# Side-chain replacements in a minibinder for an IS110 family transposase

The target is an IS110 family transposase from Balneolaceae, possibly a single domain of it.

Target sequence: MEGNYWVGIDVSQKQLDWEITTSGNQPAGAGLAANSPRGITRMLSGWTSRGIGLEQMIICFEHTGPYGLLLAAMLEQAGACYVMVSAAEVQHSLGIRRGKTDPIDAGRLAEYCWRFRDRLRPSRLPSGALLELRGWLLWRERLVKMRTG

Starting binder sequence: QDLRLEKLGVMNQVVNIFADELKDNPELRKRLEEKLDKYLKEAETSDDPYVRKKGKEYYDQSIKDMEEYLNQ

Computed backbone of the complex, before any changes:
Amino acid sequence: MEGNYWVGIDVSQKQLDWEITTSGNQPAGAGLAANSPRGITRMLSGWTSRGIGLEQMIICFEHTGPYGLLLAAMLEQAGACYVMVSAAEVQHSLGIRRGKTDPIDAGRLAEYCWRFRDRLRPSRLPSGALLELRGWLLWRERLVKMRTG
Amino acid sequence: QDLRLEKLGVMNQVVNIFADELKDNPELRKRLEEKLDKYLKEAETSDDPYVRKKGKEYYDQSIKDMEEYLNQ
């Protein structure tokens, strides 16, 4: 996988902690977003308005429980490239860290994705999960329009 | 991952997607509850105790979240 920007996202139930690095693992931005359709839309729009196109990005986050599923679905809908990884694989692959008890943060996910970019492959949701989420997101759009319009 | 757990995980995310819309949309609440109940029944058919236990946990969390959003 090739890209100009490498993004790590630490996903929790209500929040996304993100960090962007350039090739060579140089910091290029960090921030927070709500783990919701509005929060993810604002996050992606914020990156794009800073001149960072989604086609230039490789986005990496941990697959822990259900909390990354909305993000994955919205990234697929936007045509973005993402990789879902396990915490154990990331910790093992980043090598020598004596006394490793730290959670995997966004910076480490970005580093992992950049460092192992030749071995990683883009992720995709199973088609059933993607279709379910897309259907509900379309319904939400209709409800939001009715409330405001 | 087990497909039955995945469906319940998806529904937990879906409930959270509608946090601001649940109070004024009883049809939405009905449809969410129908899907949650259906997918819980499917998880309860699993031979794997982990799937049954985790499925119930995802279901219970979704119900709790939905009640919170309705009562805000």

Nothing here has been tested experimentally: all structures and effects on binding are computed predictions.

## 1. Tyr39→Lys

Tyr39→Lys is predicted to destabilize the complex greatly relative to the baseline, the best design so far, which here is the starting sequence. Tyr39, in the binder's second helix, hydrogen-bonds to target Glu132. Lysine could in principle pair with that carboxylate, yet the candidate cannot be placed reliably on the target. The ring may provide support that a flexible chain cannot.

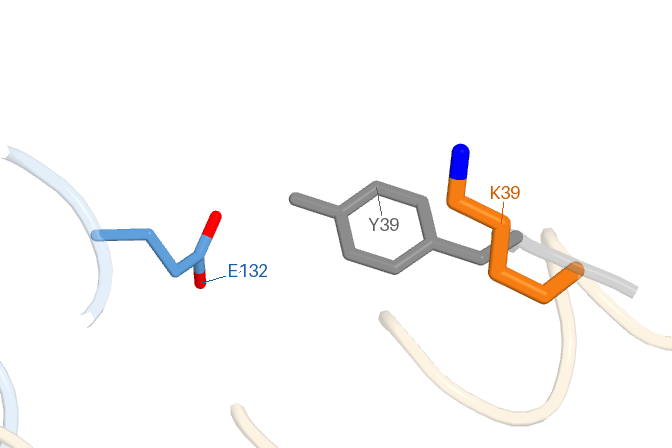
Tyr39→Lys is overlaid on the baseline pose near target Glu132, with the old side chain gray, the new one orange and target residues blue. Here and below, any dashes link polar atoms that lie close in one sampled model; a bond that most other predictions lack is treated as absent in the text.

## 2. Phe18→Asp

Next to the baseline, the Phe18→Asp candidate is expected to bind far worse. From the binder's first helix, Phe18 rests against target Trp136, Arg140 and Leu143. Aspartate leaves no dependable binding arrangement, probably because a small, charged group cannot cover this largely nonpolar surface, even with an arginine nearby.

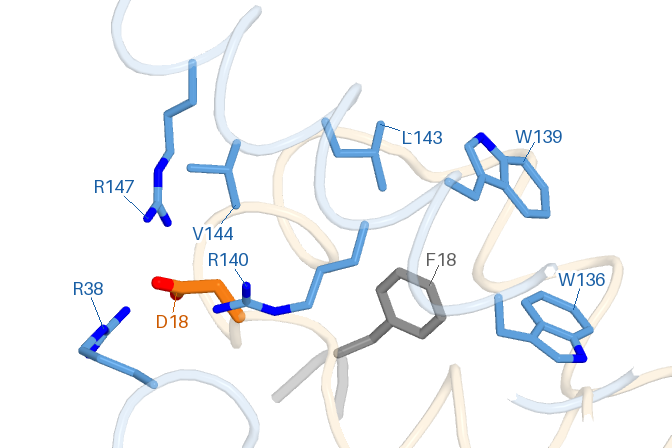
Phe18→Asp is overlaid on the baseline pose among target Trp136, Trp139, Arg140 and Leu143.

## 3. Ile17→Lys

Ile17→Lys makes the design a much poorer predicted binder than the baseline. In the first helix, Ile17 nestles among target Pro37, Leu70, Leu137 and Arg140, and its backbone hydrogen-bonds to Arg140. With lysine, the binder's position becomes uncertain. A positive charge is likely unwelcome among nonpolar groups and beside an arginine.

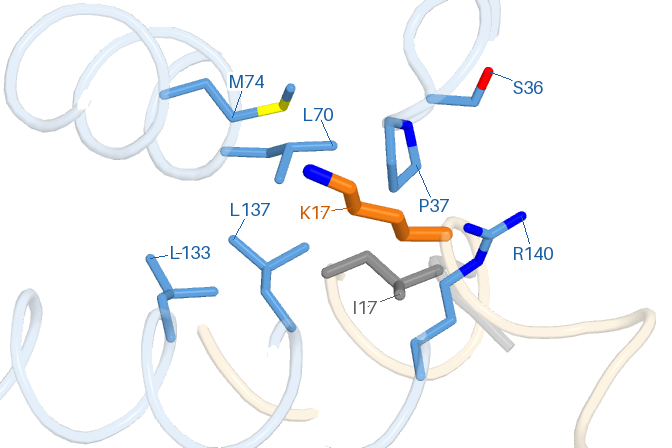
Ile17→Lys is overlaid on the baseline pose near target Pro37, Leu70, Leu137 and Arg140.

## 4. Leu32→Ile

The Leu32→Ile candidate seems, by prediction, to bind more strongly than the baseline. Both isomers touch target Trp136 from the second helix, so the visible gains lie elsewhere: binder Leu28 now reaches Trp136, and binder Leu3 meets target Pro126. Moving the branch closer to the backbone may subtly reseat the helices. This candidate becomes the baseline.

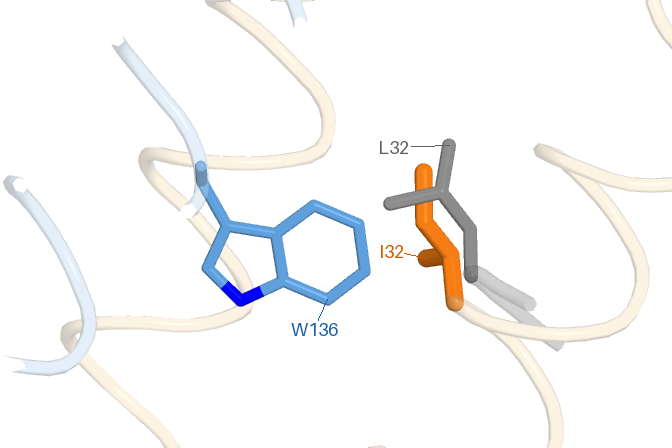
Leu32→Ile is shown beside target Trp136.

## 5. Gln13→Met

The model estimates that Gln13→Met sharply diminishes binding. The binder's Gln13, in the first helix, lies against target Pro66 and Tyr67 and hydrogen-bonds to the Pro66 backbone. Methionine keeps the packing but cannot donate that bond, and binder Ile17 loses touch with target Leu137. The amide probably helps hold the helix in register, so it stays.

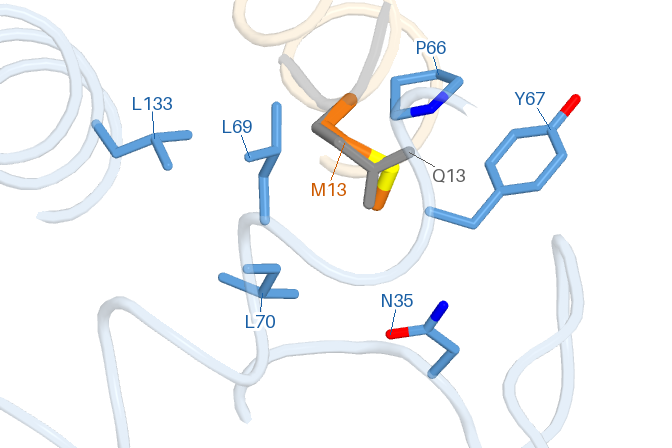
Gln13→Met in the binder is shown near target Pro66, Tyr67 and Leu70.

## 6. Val14→Phe

The predicted outcome of Val14→Phe is a severely destabilized complex. Val14 sits in the first helix, directly against target Trp136, and the phenylalanine candidate has no well-defined docking position. Both side chains are hydrophobic, which suggests that the ring is simply too large for the space.

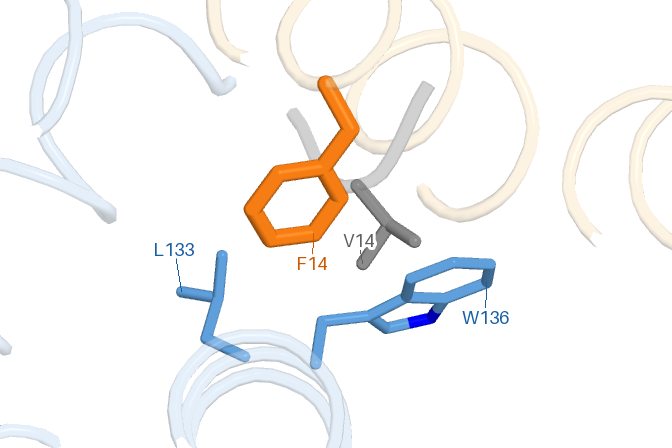
Val14→Phe is shown beside target Leu133 and Trp136.

## 7. Asn12→Tyr

Compared with the baseline, the Asn12→Tyr candidate binds worse in the prediction. Asn12, in the first helix, touches target Pro66. Tyrosine keeps this contact, reaches target Tyr67 and hydrogen-bonds to the target's Gln13. However, binder Leu3 parts from target Pro126, and binder Phe18 from target Trp139. Accommodating the larger residue may shift the helix, so Asn12 is retained.

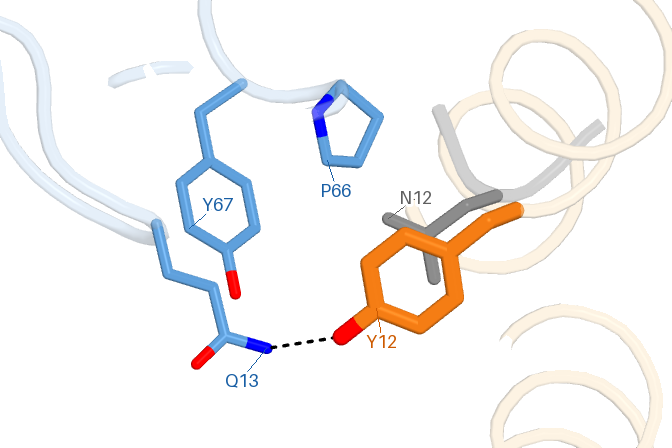
Asn12→Tyr is shown with the target's Gln13, Pro66 and Tyr67.

## 8. Arg31→Val

Arg31→Val gives an essentially equivalent predicted binder. In the baseline, this second-helix arginine leans on target Trp136. Valine touches both Trp136 and Trp139, and binder Lys35 also reaches Trp136. The added contacts bring no clear benefit, and the charge appears dispensable. The baseline keeps Arg31.

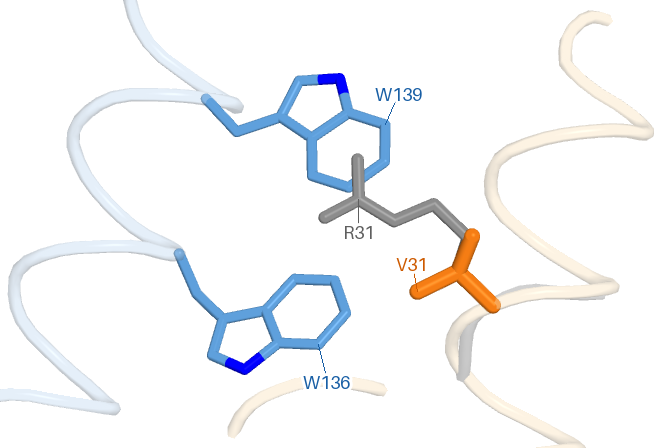
Arg31→Val is shown beside target Trp136 and Trp139.

## 9. Tyr58→Lys

It appears from the prediction that the Tyr58→Lys candidate binds far less strongly than the baseline. Tyr58, in the binder's third helix, covers target Gly65 and Pro66. With lysine, no trustworthy complex emerges. Aromatic rings stack well on proline and exposed backbone, and a charged chain is probably a poor substitute.

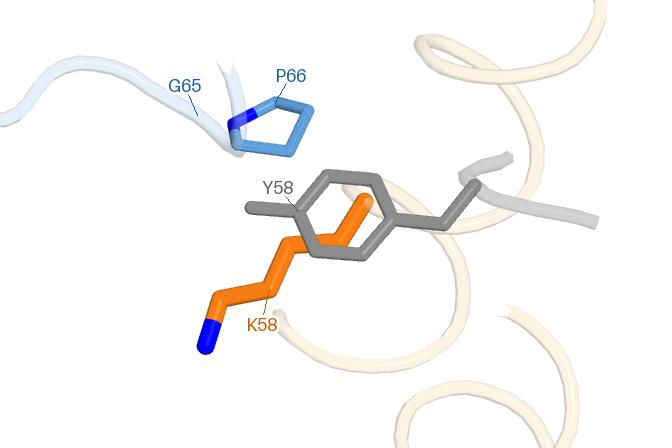
Tyr58→Lys is overlaid on the baseline pose at target Gly65 and Pro66.

## 10. Glu21→Asp

The model estimates that Glu21→Asp weakens binding. Glu21, near the end of the first helix, forms a salt bridge with target Arg140. The shorter aspartate pairs with target Arg147 instead and touches Leu143. Binder Tyr69 gains a hydrogen bond to the target's Gln13, while binder Leu3 leaves target Pro126. Since the charge is conserved, shorter reach or aspartate's lower helix propensity may be responsible. Glu21 stays.

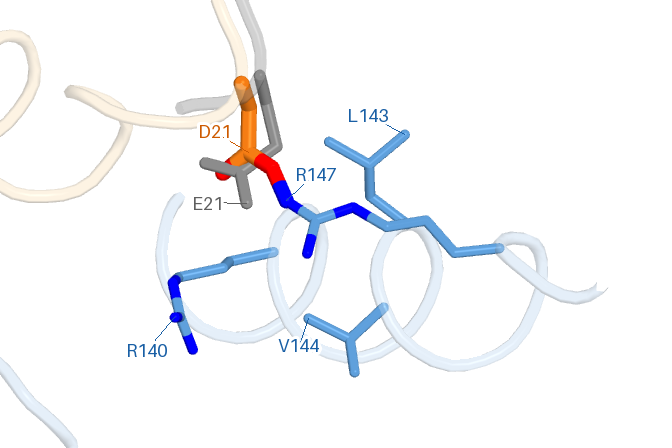
Glu21→Asp is shown with target Arg140, Leu143 and Arg147.

## 11. Phe18→Tyr

Phe18→Tyr is predicted to destabilize the complex substantially. Tyrosine preserves the binder ring's contacts with target Trp136, Trp139, Arg140 and Leu143, and adds hydrogen bonding to the backbone of Trp136 and Arg140. Meanwhile, binder Leu28 loses Trp136. The hydroxyl may crowd the site or cost more to bury than its bonds repay. Together with the aspartate result, this points to a preference for a wholly nonpolar side chain.

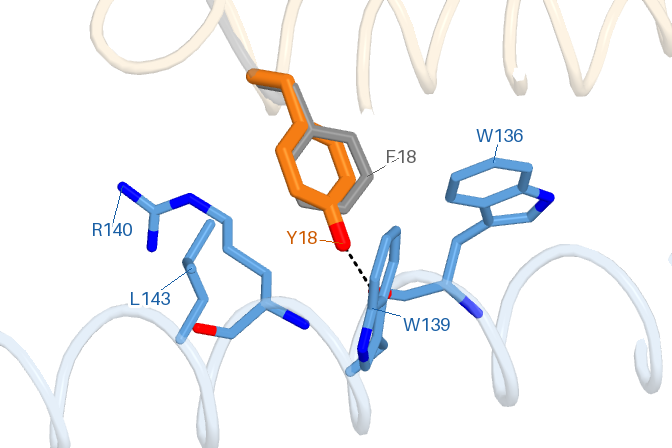
Phe18→Tyr is shown among target Trp136, Trp139, Arg140 and Leu143.

## 12. Leu28→Met

Set against the baseline, the Leu28→Met candidate is computed to bind much worse. From the second helix, Leu28 spans target Trp136 and Trp139, whereas methionine reaches only Trp139. The binder's Leu3, Ile17 and Phe18 also lose contact with target Pro126, Arg140 and Leu143, respectively. Leucine's branched shape may brace the interface in a way that a flexible, linear chain does not.

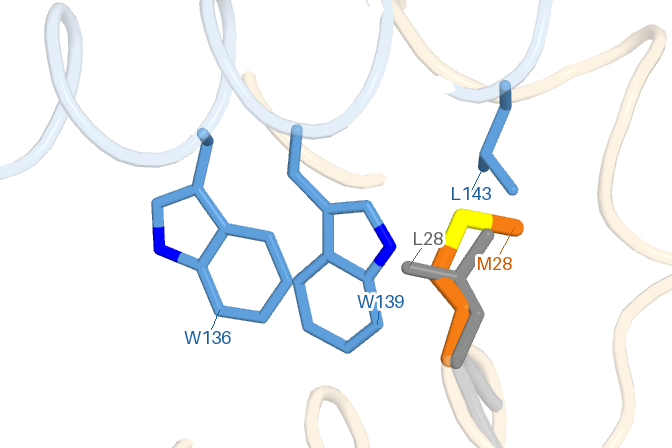
Leu28→Met is shown near target Trp136, Trp139 and Leu143.

## 13. Asn16→Gln

Asn16→Gln yields a binder predicted to be on a par with the baseline. At this first-helix position, either amide only grazes the target's Gln13. Lengthening such a peripheral side chain evidently matters little, and the replacement is not carried forward.

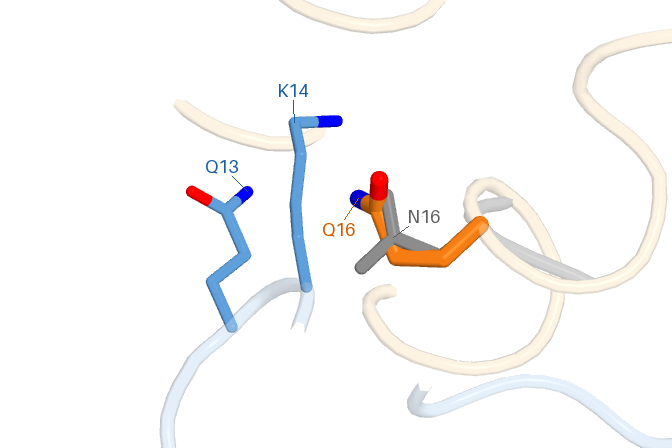
Asn16→Gln is shown near the target's Gln13 and Lys14.

## 14. Lys7→Leu

The Lys7→Leu candidate appears in the model to bind more strongly than the baseline. Lys7, early in the first helix, has no lasting contact with the target. Leucine settles against target Glu132, presumably along its hydrocarbon portion, and binder Lys35 now lies against that residue too. Binder Leu3 moves from target Pro126 to Gly128, and binder Phe18 loses target Trp139. Closer packing around Glu132 plausibly outweighs the losses. This candidate becomes the baseline.

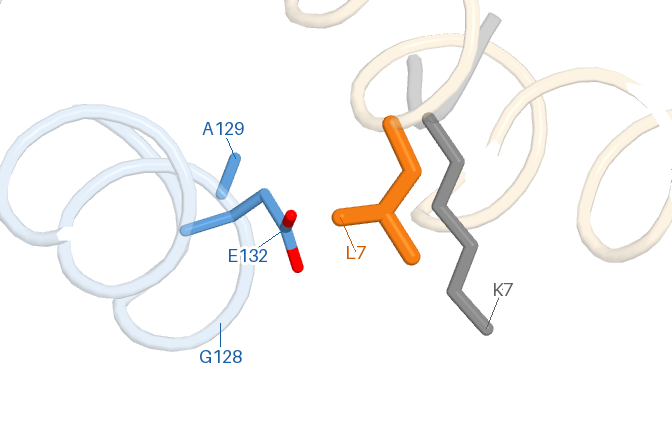
Lys7→Leu is shown with target Gly128, Ala129 and Glu132.

## 15. Asn12→Arg

The model estimates that Asn12→Arg reduces binding. Arginine keeps the contact with target Pro66 and hydrogen-bonds to target Tyr67. Other contacts appear as well, including a hydrogen bond from binder Gln13 to the backbone of target Leu70, but binder Tyr58 loses target Gly65. The contacts alone do not explain the decline, although both arginine and tyrosine suggest that bulk is unfavorable here. Asn12 remains.

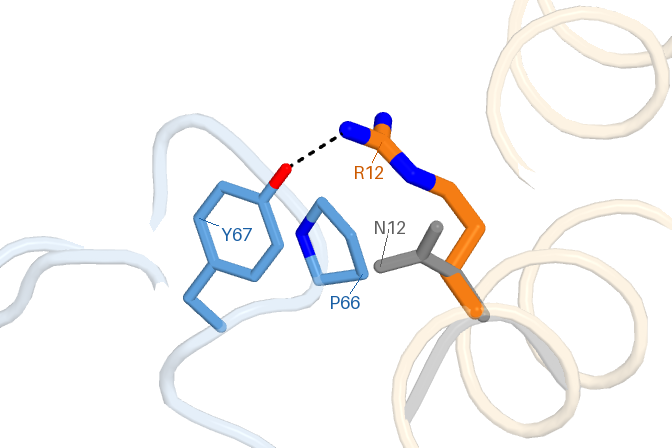
Asn12→Arg is shown beside target Pro66 and Tyr67.

## 16. Glu6→Tyr

The computed outcome of Glu6→Tyr is a more stable complex. Glu6, near the start of the first helix, hydrogen-bonds to target His63 and touches Pro126. Tyrosine gives up that bond and lies across target Leu69, Leu125 and Pro126. This hydrophobic patch probably suits an uncharged, largely nonpolar side chain better than a carboxylate. This candidate becomes the baseline.

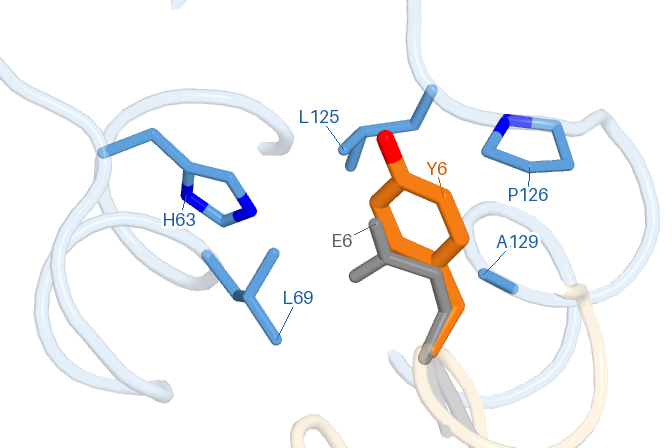
Glu6→Tyr is shown with target His63, Leu69, Leu125 and Pro126.

## 17. Lys35→Arg

Next to the baseline, the Lys35→Arg candidate is predicted to bind about equally well. Both residues form a salt bridge from the binder's second helix to target Glu132. Lysine also lies along that glutamate, whereas arginine leans on target Trp136. Either long, positive side chain seems adequate, and Lys35 is kept.

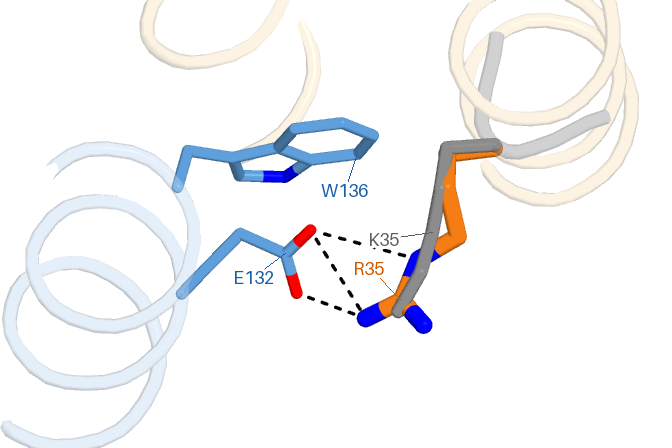
Lys35→Arg in the binder is shown beside target Glu132 and Trp136.

## 18. Glu21→Gln

Relative to the baseline, Glu21→Gln makes a comparable predicted binder. Glutamine gives up the salt bridge to target Arg140 but still touches target Leu143. Aspartate keeps the charge and fares worse, whereas glutamine keeps the length and holds level, so length appears to matter more than charge. The baseline retains Glu21.

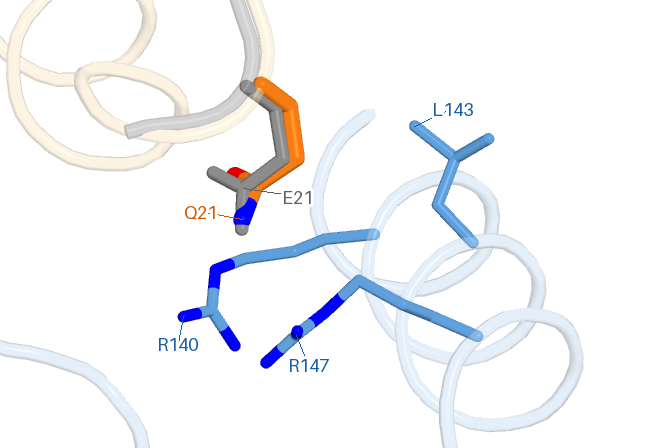
Glu21→Gln is shown with target Arg140, Leu143 and Arg147.

## 19. Tyr6→Ile

The Tyr6→Ile candidate seems in the model to bind about as strongly as the baseline. Isoleucine keeps target Pro126 but no longer reaches Leu69 or Leu125, while binder Leu7 gains target Ala129. The earlier advantage over glutamate may therefore owe more to nonpolar character than to the aromatic ring itself. Tyr6 is retained.

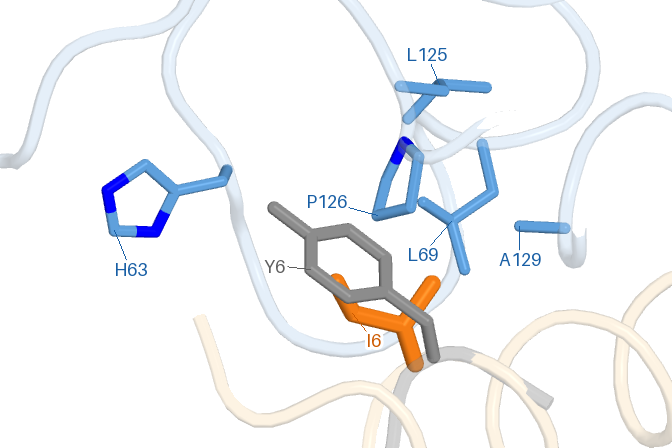
Tyr6→Ile is shown near target Leu69, Leu125, Pro126 and Ala129.

## The final design and what the target favors

The best design is Glu6→Tyr + Lys7→Leu + Leu32→Ile. It is predicted to bind far better than the starting design, with a confidently modelled interface.

Final binder sequence: QDLRLYLLGVMNQVVNIFADELKDNPELRKRIEEKLDKYLKEAETSDDPYVRKKGKEYYDQSIKDMEEYLNQ

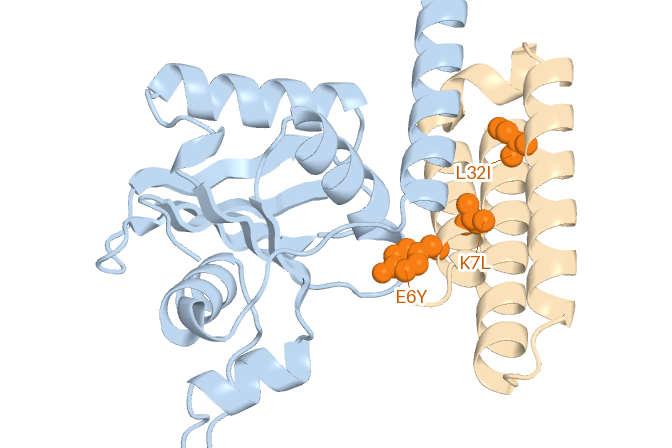
The final complex shows the target in pale blue, the binder in pale orange and the side chains that differ from the start as orange spheres.

The predictions favor closely fitted hydrophobic side chains around the target helix bearing Trp136, Trp139, Arg140 and Leu143. On the binder, this means a compact valine at 14, isoleucine at 17, phenylalanine at 18, leucine at 28 and isoleucine at 32. Val10 and Met11 also contact this helix, though neither is varied here. Near the binder's amino terminus, the model prefers tyrosine or isoleucine at 6, against target Pro126, and leucine at 7, against target Glu132.

Around target Pro66, the predictions favor the binder's hydrogen-bonding Gln13, a small Asn12 and the ring of Tyr58. Target Glu132 is well served by binder Tyr39, with lysine or arginine at 35. Binder position 21 accepts glutamate or glutamine, and positions 16 and 31 tolerate the replacements tried.

The predictions argue against charge at binder positions 17, 18, 39 and 58, added bulk at 12 and 14, a hydroxyl at 18, methionine at 13 or 28, and shortening at 21. Overall, they favor a good fit to the target's nonpolar surfaces over extra hydrogen bonds that disturb the packing elsewhere.